A nanobody against the bacterial nitrogen regulatory protein P-II

The starting design is a 120-residue nanobody that sits across two helices of P-II and reaches an adjoining loop. All structures and changes in binding described here come from a model, and none has been tested at the bench.

Target sequence: MKKIEAIIRSSHFYPVKDALHKIGIDFFTFQDVKGVGNQKSEKTIYRGQEYDLGSIARTKITIVASNDSVDEIINAILCSARTGEIGDGKIFISPIEQAIRIRSGERDITAL

Starting nanobody: QVQLVESGGGLVQPGGSLRLSCAASGFTISSNFMSWVRQAPGEGFEWVSSIFSSGKTIDGDSAKGRFTTSRDDAKNTLYLQMSNLQPEDTGVYYCATVRRTPDNEYKFSWGQGTQVTVSS

Predicted structure:
Amino acid sequence: MKKIEAIIRSSHFYPVKDALHKIGIDFFTFQDVKGVGNQKSEKTIYRGQEYDLGSIARTKITIVASNDSVDEIINAILCSARTGEIGDGKIFISPIEQAIRIRSGERDITAL
Amino acid sequence: QVQLVESGGGLVQPGGSLRLSCAASGFTISSNFMSWVRQAPGEGFEWVSSIFSSGKTIDGDSAKGRFTTSRDDAKNTLYLQMSNLQPEDTGVYYCATVRRTPDNEYKFSWGQGTQVTVSS
Repeated sequence: MKKIEAIIRSSHFYPVKDALHKIGIDFFTFQDVKGVGNQKSEKTIYRGQEYDLGSIARTKITIVASNDSVDEIINAILCSARTGEIGDGKIFISPIEQAIRIRSGERDITAL
Repeated sequence: QVQLVESGGGLVQPGGSLRLSCAASGFTISSNFMSWVRQAPGEGFEWVSSIFSSGKTIDGDSAKGRFTTSRDDAKNTLYLQMSNLQPEDTGVYYCATVRRTPDNEYKFSWGQGTQVTVSS
């Protein structure tokens, strides 16, 4: 199993959610986040007008999935979240040792 | 080595239809994730639709209900059938692929694009 964490433009959340839905990924968490990164150029132009929207908001999506689904999920996120501009975000992939459903104690794939 | 060549663009009136083609070489499209993206003048790229190696398709909001992505595996060619075109569909349409390399990287490859212009 893998954990997939995607930090995307908040404006692209619904396109990403729709793409994930179409591949059968209907259960995941998301949260508003703030980051400090290489987009300092957007703050240096904050009085410059046309670049302010690119620095405003980020959404973090967290998905735990089987190894067989990882590439499909990554591709769905990449295609639906990409603009080609600085600030499109990043995807982090990490192993998950175990998943446990709180209600039943089911483990791993059956807990998802 | 990897090449993607788009064609089939042109000038159409609002409500018209076009079929775009993307001839691929240097890899097999049926084994890869393939996408259509577009760029209006002065805008960033907008995802239009994608097809997985399985043949499953996913569409962006702007394409939903109007555009259909398909492929011909024997010709190694990706298609975008566009219907009910509107002026806001004007832009350069690109065929793209995202491939997982042996080094576990995701590599983007793009064609040169084909111009679609919707105006009366």

Numbering runs sequentially along each chain, not by an antibody scheme. The binder's Phe33 in CDR1, Phe52, Lys56 and Ile58 in CDR2, and framework Trp47 cover a helical patch that includes target Ala19, Lys22, Ile23, Asn75 and Cys79. From CDR3, Arg100 and Tyr106 engage target Asp71, and Phe108 lies against target Leu78 and Arg82. Framework Phe45 and Trp110 meet the target loop at Thr83 and Arg82 respectively. Each variant is compared with the parent sequence, meaning the best design so far.

The first variant puts tryptophan in place of Tyr106 and glutamine in place of Phe108, and is predicted to diminish binding. In the parent, Tyr106 hydrogen-bonds to target Asp71 and rests on Ile74, and both rings touch target Leu78. The variant has no reliable placement. Losing the hydroxyl or the greasy phenyl ring could be responsible.

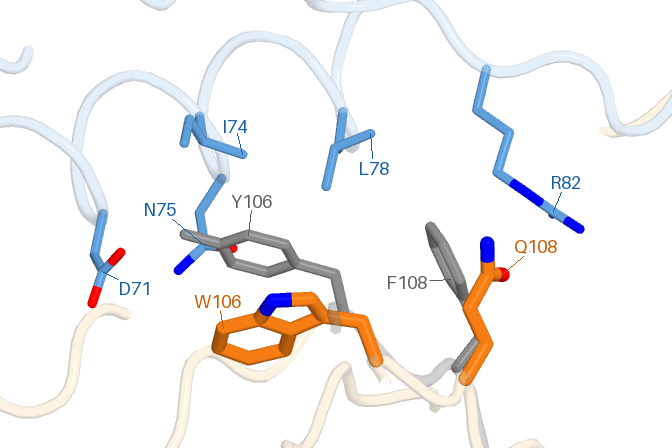
Trp106 and Gln108 laid onto the parent's pose near target Asp71, Leu78 and Arg82, with old side chains gray, new ones orange and target residues blue. These views use one predicted model apiece and draw its polar contacts as dashes; some don't hold up in repeat predictions, and the text doesn't count them.

Valine in place of Ile58 comes out far behind in the prediction. The isoleucine lies against target Lys22 and Ala76, and with valine the model cannot settle on a complex. This pose may depend on the reach of that extra carbon.

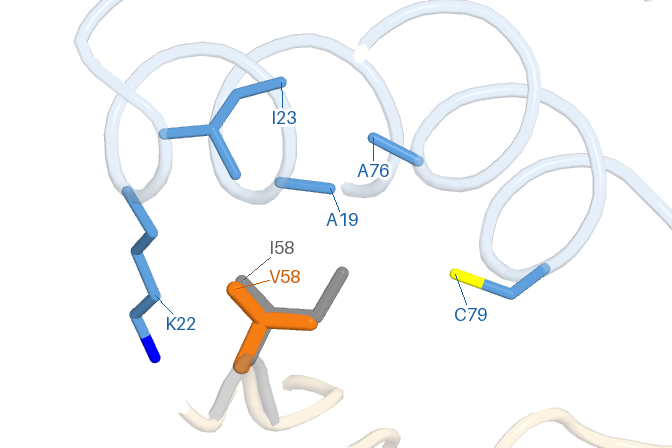
Valine in place of Ile58, laid onto the parent's pose near target Lys22, Ile23 and Ala76.

Serine in place of Tyr106, together with glycine in place of Phe108, is predicted to diminish binding sharply. No dependable pose emerges. Removing both rings probably strips away much of CDR3's cover over target Ile74, Leu78 and Arg82.

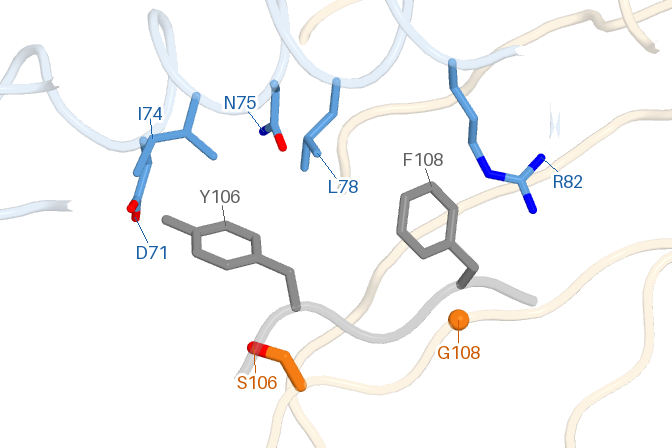
Ser106 and Gly108 laid onto the parent's pose near target Ile74, Leu78 and Arg82.

With arginine in place of Lys56, predicted binding falls steeply. The lysine leans on target Ile23, whereas the variant's position is uncertain. The charge is unchanged, so the broader guanidinium group may fit poorly in this arrangement.

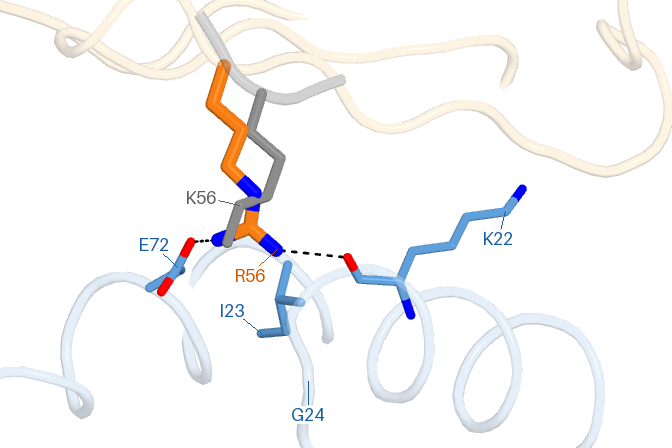
Arginine in place of Lys56, with target Lys22, Ile23, Gly24 and Glu72.

Glutamine in place of Ile58 also lands far behind in the prediction, without a trustworthy pose. A polar amide is presumably a poor substitute for hydrocarbon against target Ala76 and the stem of Lys22.

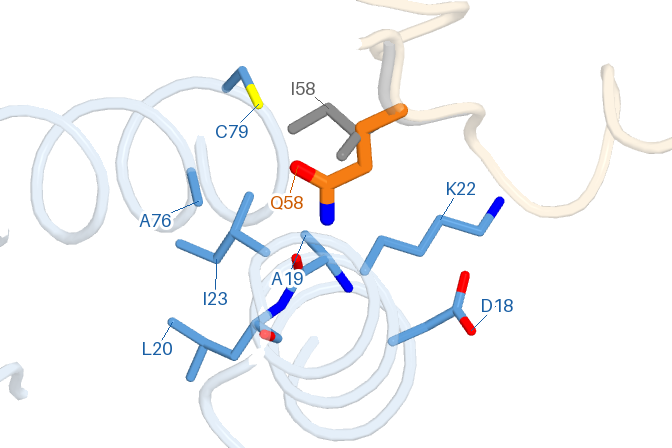
Glutamine in place of Ile58, laid onto the parent's pose near target Lys22, Ile23 and Ala76.

Isoleucine in place of Phe33 is predicted to diminish binding. The ring lies on target Asn75 and Cys79, and the model is unsure where the variant sits. Isoleucine keeps the hydrophobic character, which suggests that shape matters here.

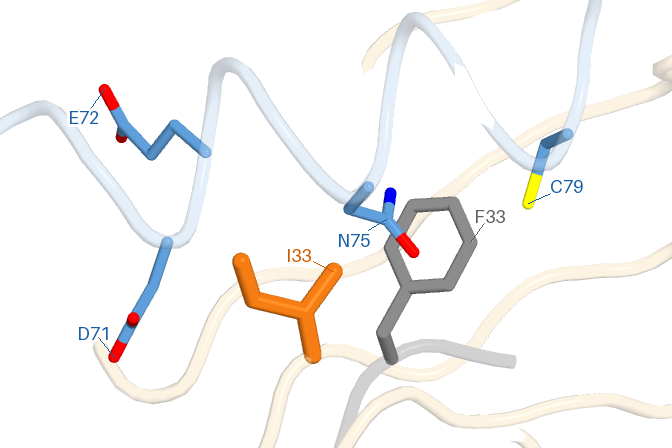
Isoleucine in place of Phe33, with target Asp71, Glu72, Asn75 and Cys79.

Proline in place of Val98 and arginine in place of Tyr106 together come out far behind in the prediction. Val98 only grazes target Asn75 and Leu78, while Tyr106 is well engaged with Asp71, Ile74 and Leu78. No clear complex forms in the model. Proline may distort CDR3, or arginine may suit the nonpolar patch poorly.

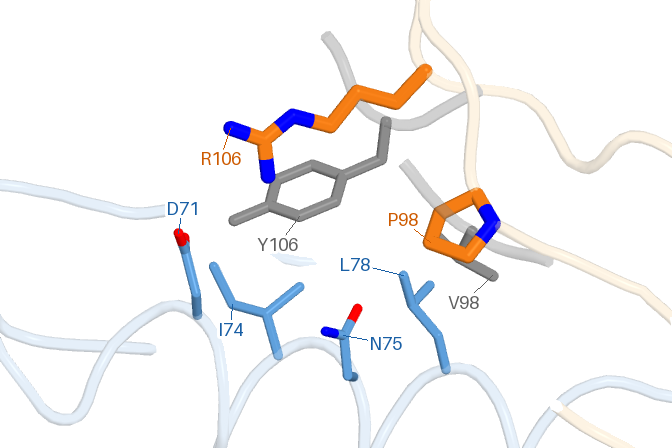
Pro98 and Arg106 laid onto the parent's pose near target Asp71, Ile74, Asn75 and Leu78.

Tyrosine in place of Phe33 brings a large drop in predicted binding and leaves the placement unresolved. The only addition is a hydroxyl, which may find neither room nor a partner near target Asn75 and Cys79.

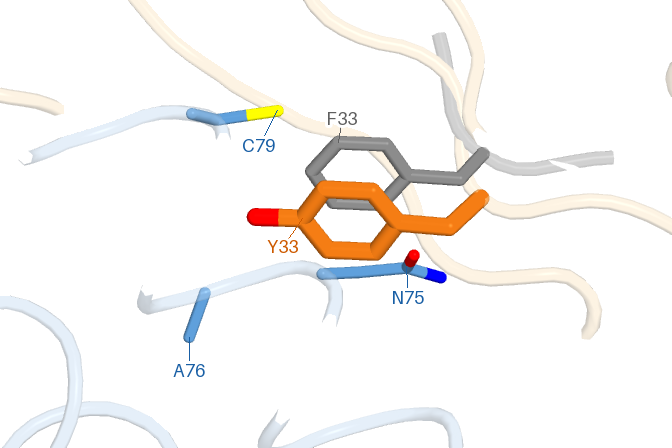
Tyrosine in place of Phe33, with target Asn75, Ala76 and Cys79.

A variant with tyrosine in place of Ser50 and leucine in place of Phe108 is predicted to diminish binding greatly. Ser50 in CDR2 just brushes target Cys79, so a ring there could crowd the helix, while leucine offers target Leu78 and Arg82 less surface. With no credible pose, the two effects cannot be separated.

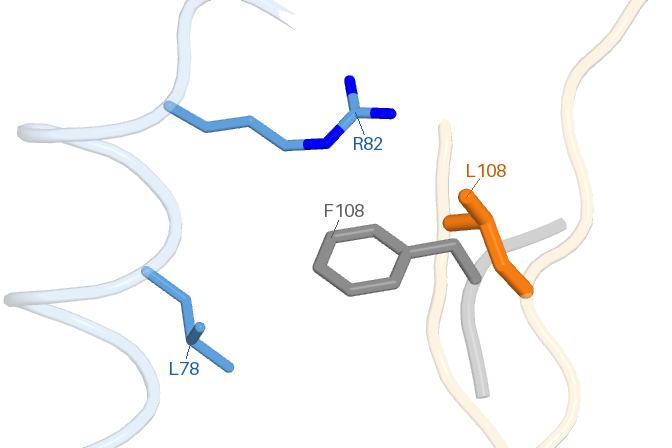
Leucine in place of Phe108, laid onto the parent's pose beside target Leu78 and Arg82.

Tyrosine in place of Ile58, paired with tryptophan in place of Asp59, comes out behind in the prediction. Ile58 rests on target Lys22 and Ala76, and Asp59 only skims target Asp18 and Lys22. The variant cannot be placed with confidence, perhaps because adjacent large rings crowd this stretch.

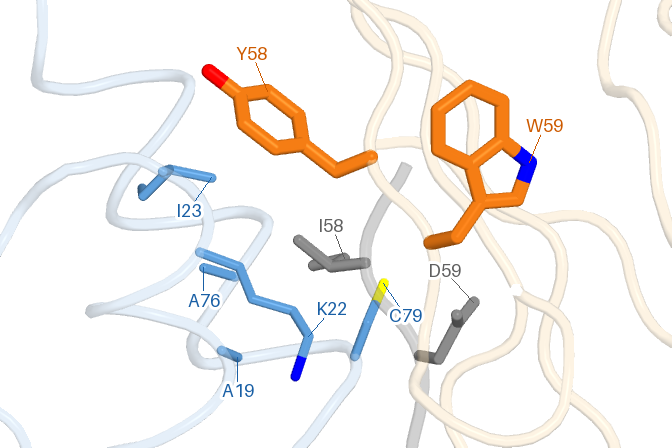
Tyr58 and Trp59, with target Ala19, Lys22, Ile23, Ala76 and Cys79.

Proline in place of Phe33, with serine in place of Lys107, is predicted to boost binding, and the pose shifts. Where Phe33 touched target Asn75 and Cys79, Pro33 meets Asp71 and Asn75. Position 107 in CDR3 has no lasting target contact before or after. The binder's Ser35 and Ser50 now hydrogen-bond to target Asn75, and Trp47 gains target Lys22. In exchange, Phe45 loses its backbone hydrogen bond to target Thr83, Trp47 leaves target Ser80, and Tyr106 leaves target Leu78. Compact proline may let the helix settle against the serines, but neither swap is tested alone. This variant becomes the parent sequence.

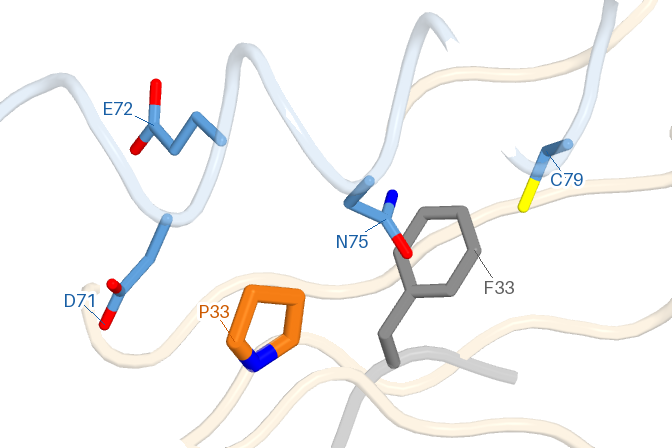
Proline in place of Phe33, with target Asp71, Glu72, Asn75 and Cys79.

Arginine in place of Lys56, tried on this new parent, comes out ahead in the prediction. Lys56 has no persistent contact in the shifted pose, but arginine hydrogen-bonds to the backbone of target Lys22. Elsewhere, Tyr106 loses its hydrogen bond to target Asp71. The same swap fared badly on the starting design, so its value seems to depend on how the nanobody sits. Arg56 joins Pro33 and Ser107 in the parent sequence.

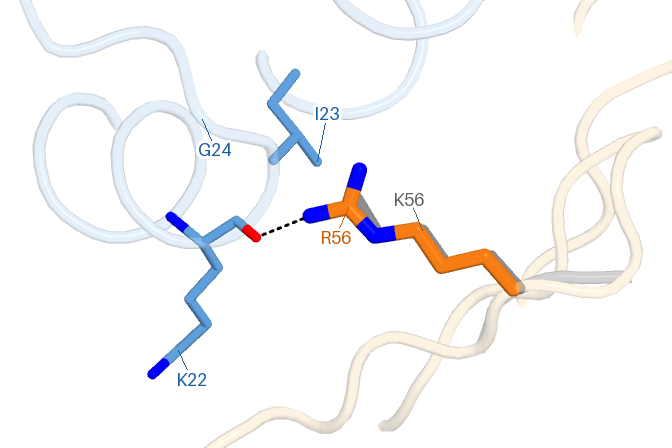
Arginine in place of Lys56, with target Lys22, Ile23 and Gly24.

Phenylalanine in place of Ser35 and leucine in place of Phe52 are together predicted to diminish binding severely, and no firm pose remains. The first swap removes a CDR1 hydroxyl that bonds to target Asn75 and adds bulk there. The second removes the ring covering target Ile23 and Glu72.

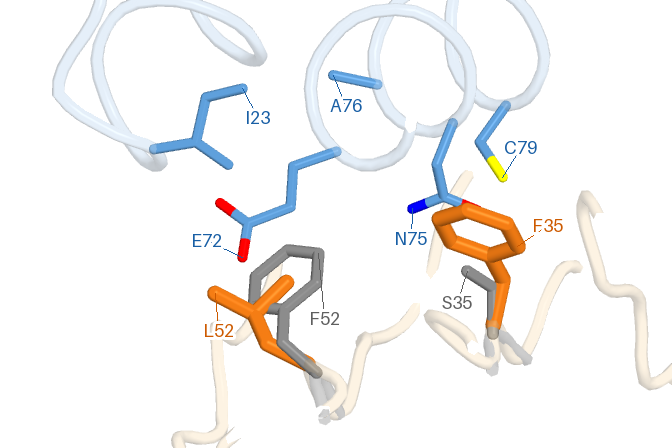
Phe35 and Leu52 laid onto the parent's pose near target Ile23, Glu72 and Asn75.

Leucine in place of Phe52, this time with glycine in place of Asp59, falls behind in the prediction. Leu52 still touches target Glu72 but no longer Ile23. Gly59 makes a backbone hydrogen bond to target Lys22, which Asp59 hardly reached, yet the pair is still a net loss.

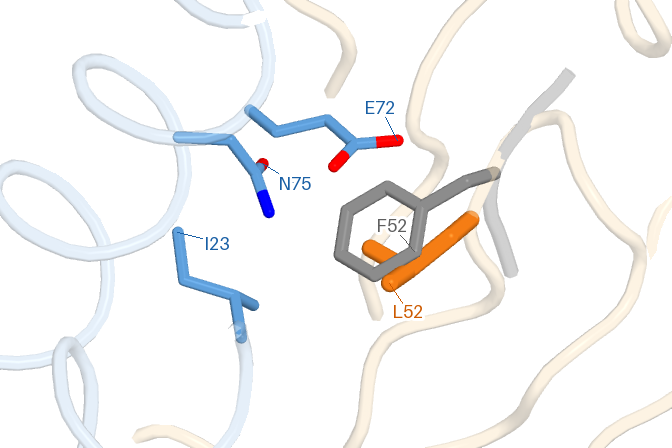
Leucine in place of Phe52, with target Ile23, Glu72 and Asn75.

On its own, leucine in place of Phe52 is predicted to diminish binding. Again it keeps target Glu72 and loses Ile23, so the ring seems needed to span both helices. The loss is smaller than with Phe35 added, suggesting that replacing Ser35 carries a cost of its own.

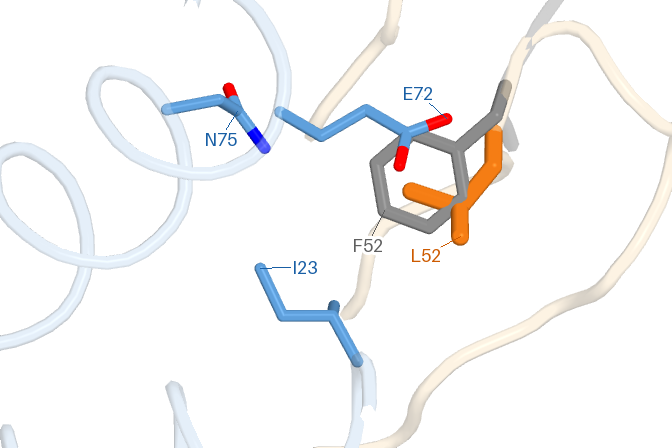
The single swap of leucine in place of Phe52, with target Ile23, Glu72 and Asn75.

Valine in place of Ile58, on the current parent, leaves predicted binding about level. Isoleucine here rests on target Lys22, and valine touches both Lys22 and Ile23. The shifted pose apparently tolerates the shorter side chain as the starting pose did not. The parent keeps Ile58.

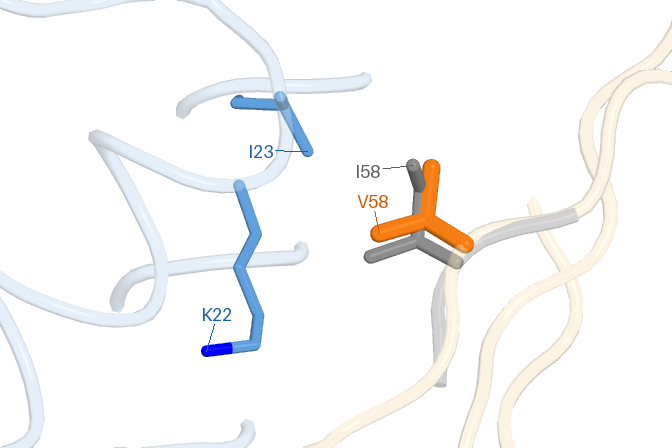
Valine in place of Ile58, with target Lys22 and Ile23.

Arginine in place of Ile58 comes out far behind in the prediction, with no convincing placement. It trades a compact nonpolar contact for a long, positively charged side chain beside target Lys22, so repulsion and crowding are both plausible causes.

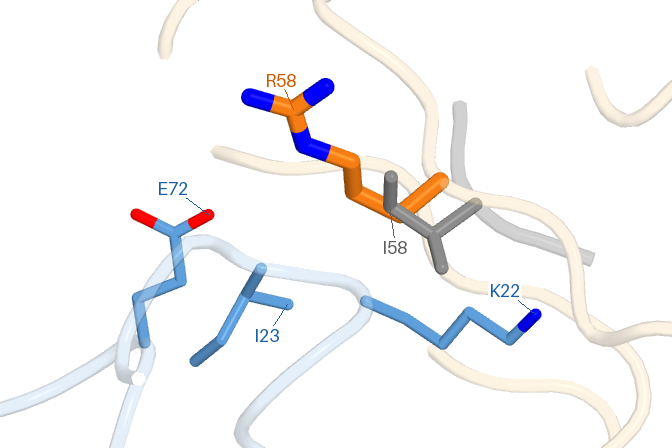
Arginine in place of Ile58, with target Lys22, Ile23 and Glu72.

Arginine in place of Glu105 is predicted to boost binding. Neither side chain at this CDR3 position holds a contact with the target, so the contacts do not explain the gain. The charge reversal might act at a distance or alter the loop's shape. The swap is kept.

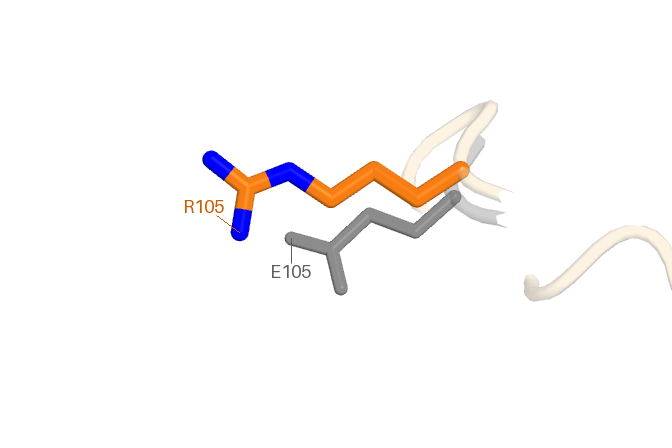
Arginine in place of Glu105, with no target residue close enough to be drawn.

The best design overall therefore carries Pro33, Arg56, Arg105 and Ser107. It comes out far ahead of the start in the prediction, although its modelled interface is only moderately confident.

Final nanobody: QVQLVESGGGLVQPGGSLRLSCAASGFTISSNPMSWVRQAPGEGFEWVSSIFSSGRTIDGDSAKGRFTTSRDDAKNTLYLQMSNLQPEDTGVYYCATVRRTPDNRYSFSWGQGTQVTVSS

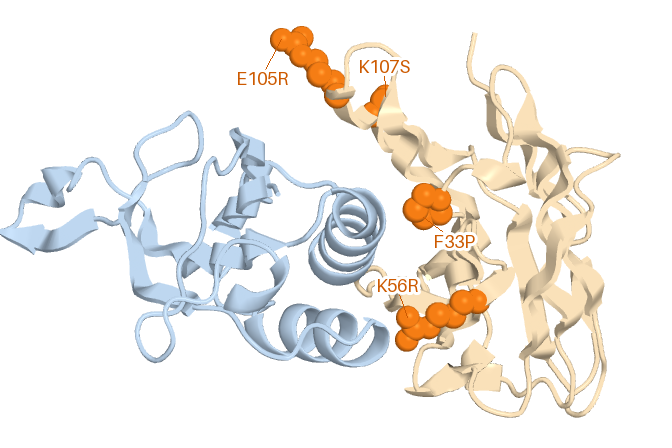
The whole final complex, with the target pale blue, the binder pale orange and the side chains that differ from the start as orange spheres.

The predictions favor a binder that meets target Asn75 with small side chains: Pro33 and Val98 against it, and Ser35 and Ser50 supplying hydrogen bonds. Aromatic residues carry much of the remaining interface. Phe52 spans target Ile23 and Glu72, and Trp47 covers target Ala19, Lys22 and Cys79. Tyr106 lies over target Val70, Asp71, Ile74 and Ile93, Phe108 over target Leu78, and Phe45 and Trp110 against the target loop.

Beside target Lys22, the predictions favor a branched aliphatic residue at binder position 58, with isoleucine tolerated in both poses, while the binder's Asp61 forms a salt bridge to that lysine. Arginine is favored at 56 only after the pose shifts, and its backbone hydrogen bond is not a steady feature of the final model. Arginine at 105 is favored without any direct contact.

The predictions argue against glutamine or arginine at binder position 58, leucine at 52, and isoleucine or tyrosine at 33. Bulky rings at 35 or 50 and replacements for Tyr106 or Phe108 also look best avoided, though that evidence comes only from paired swaps.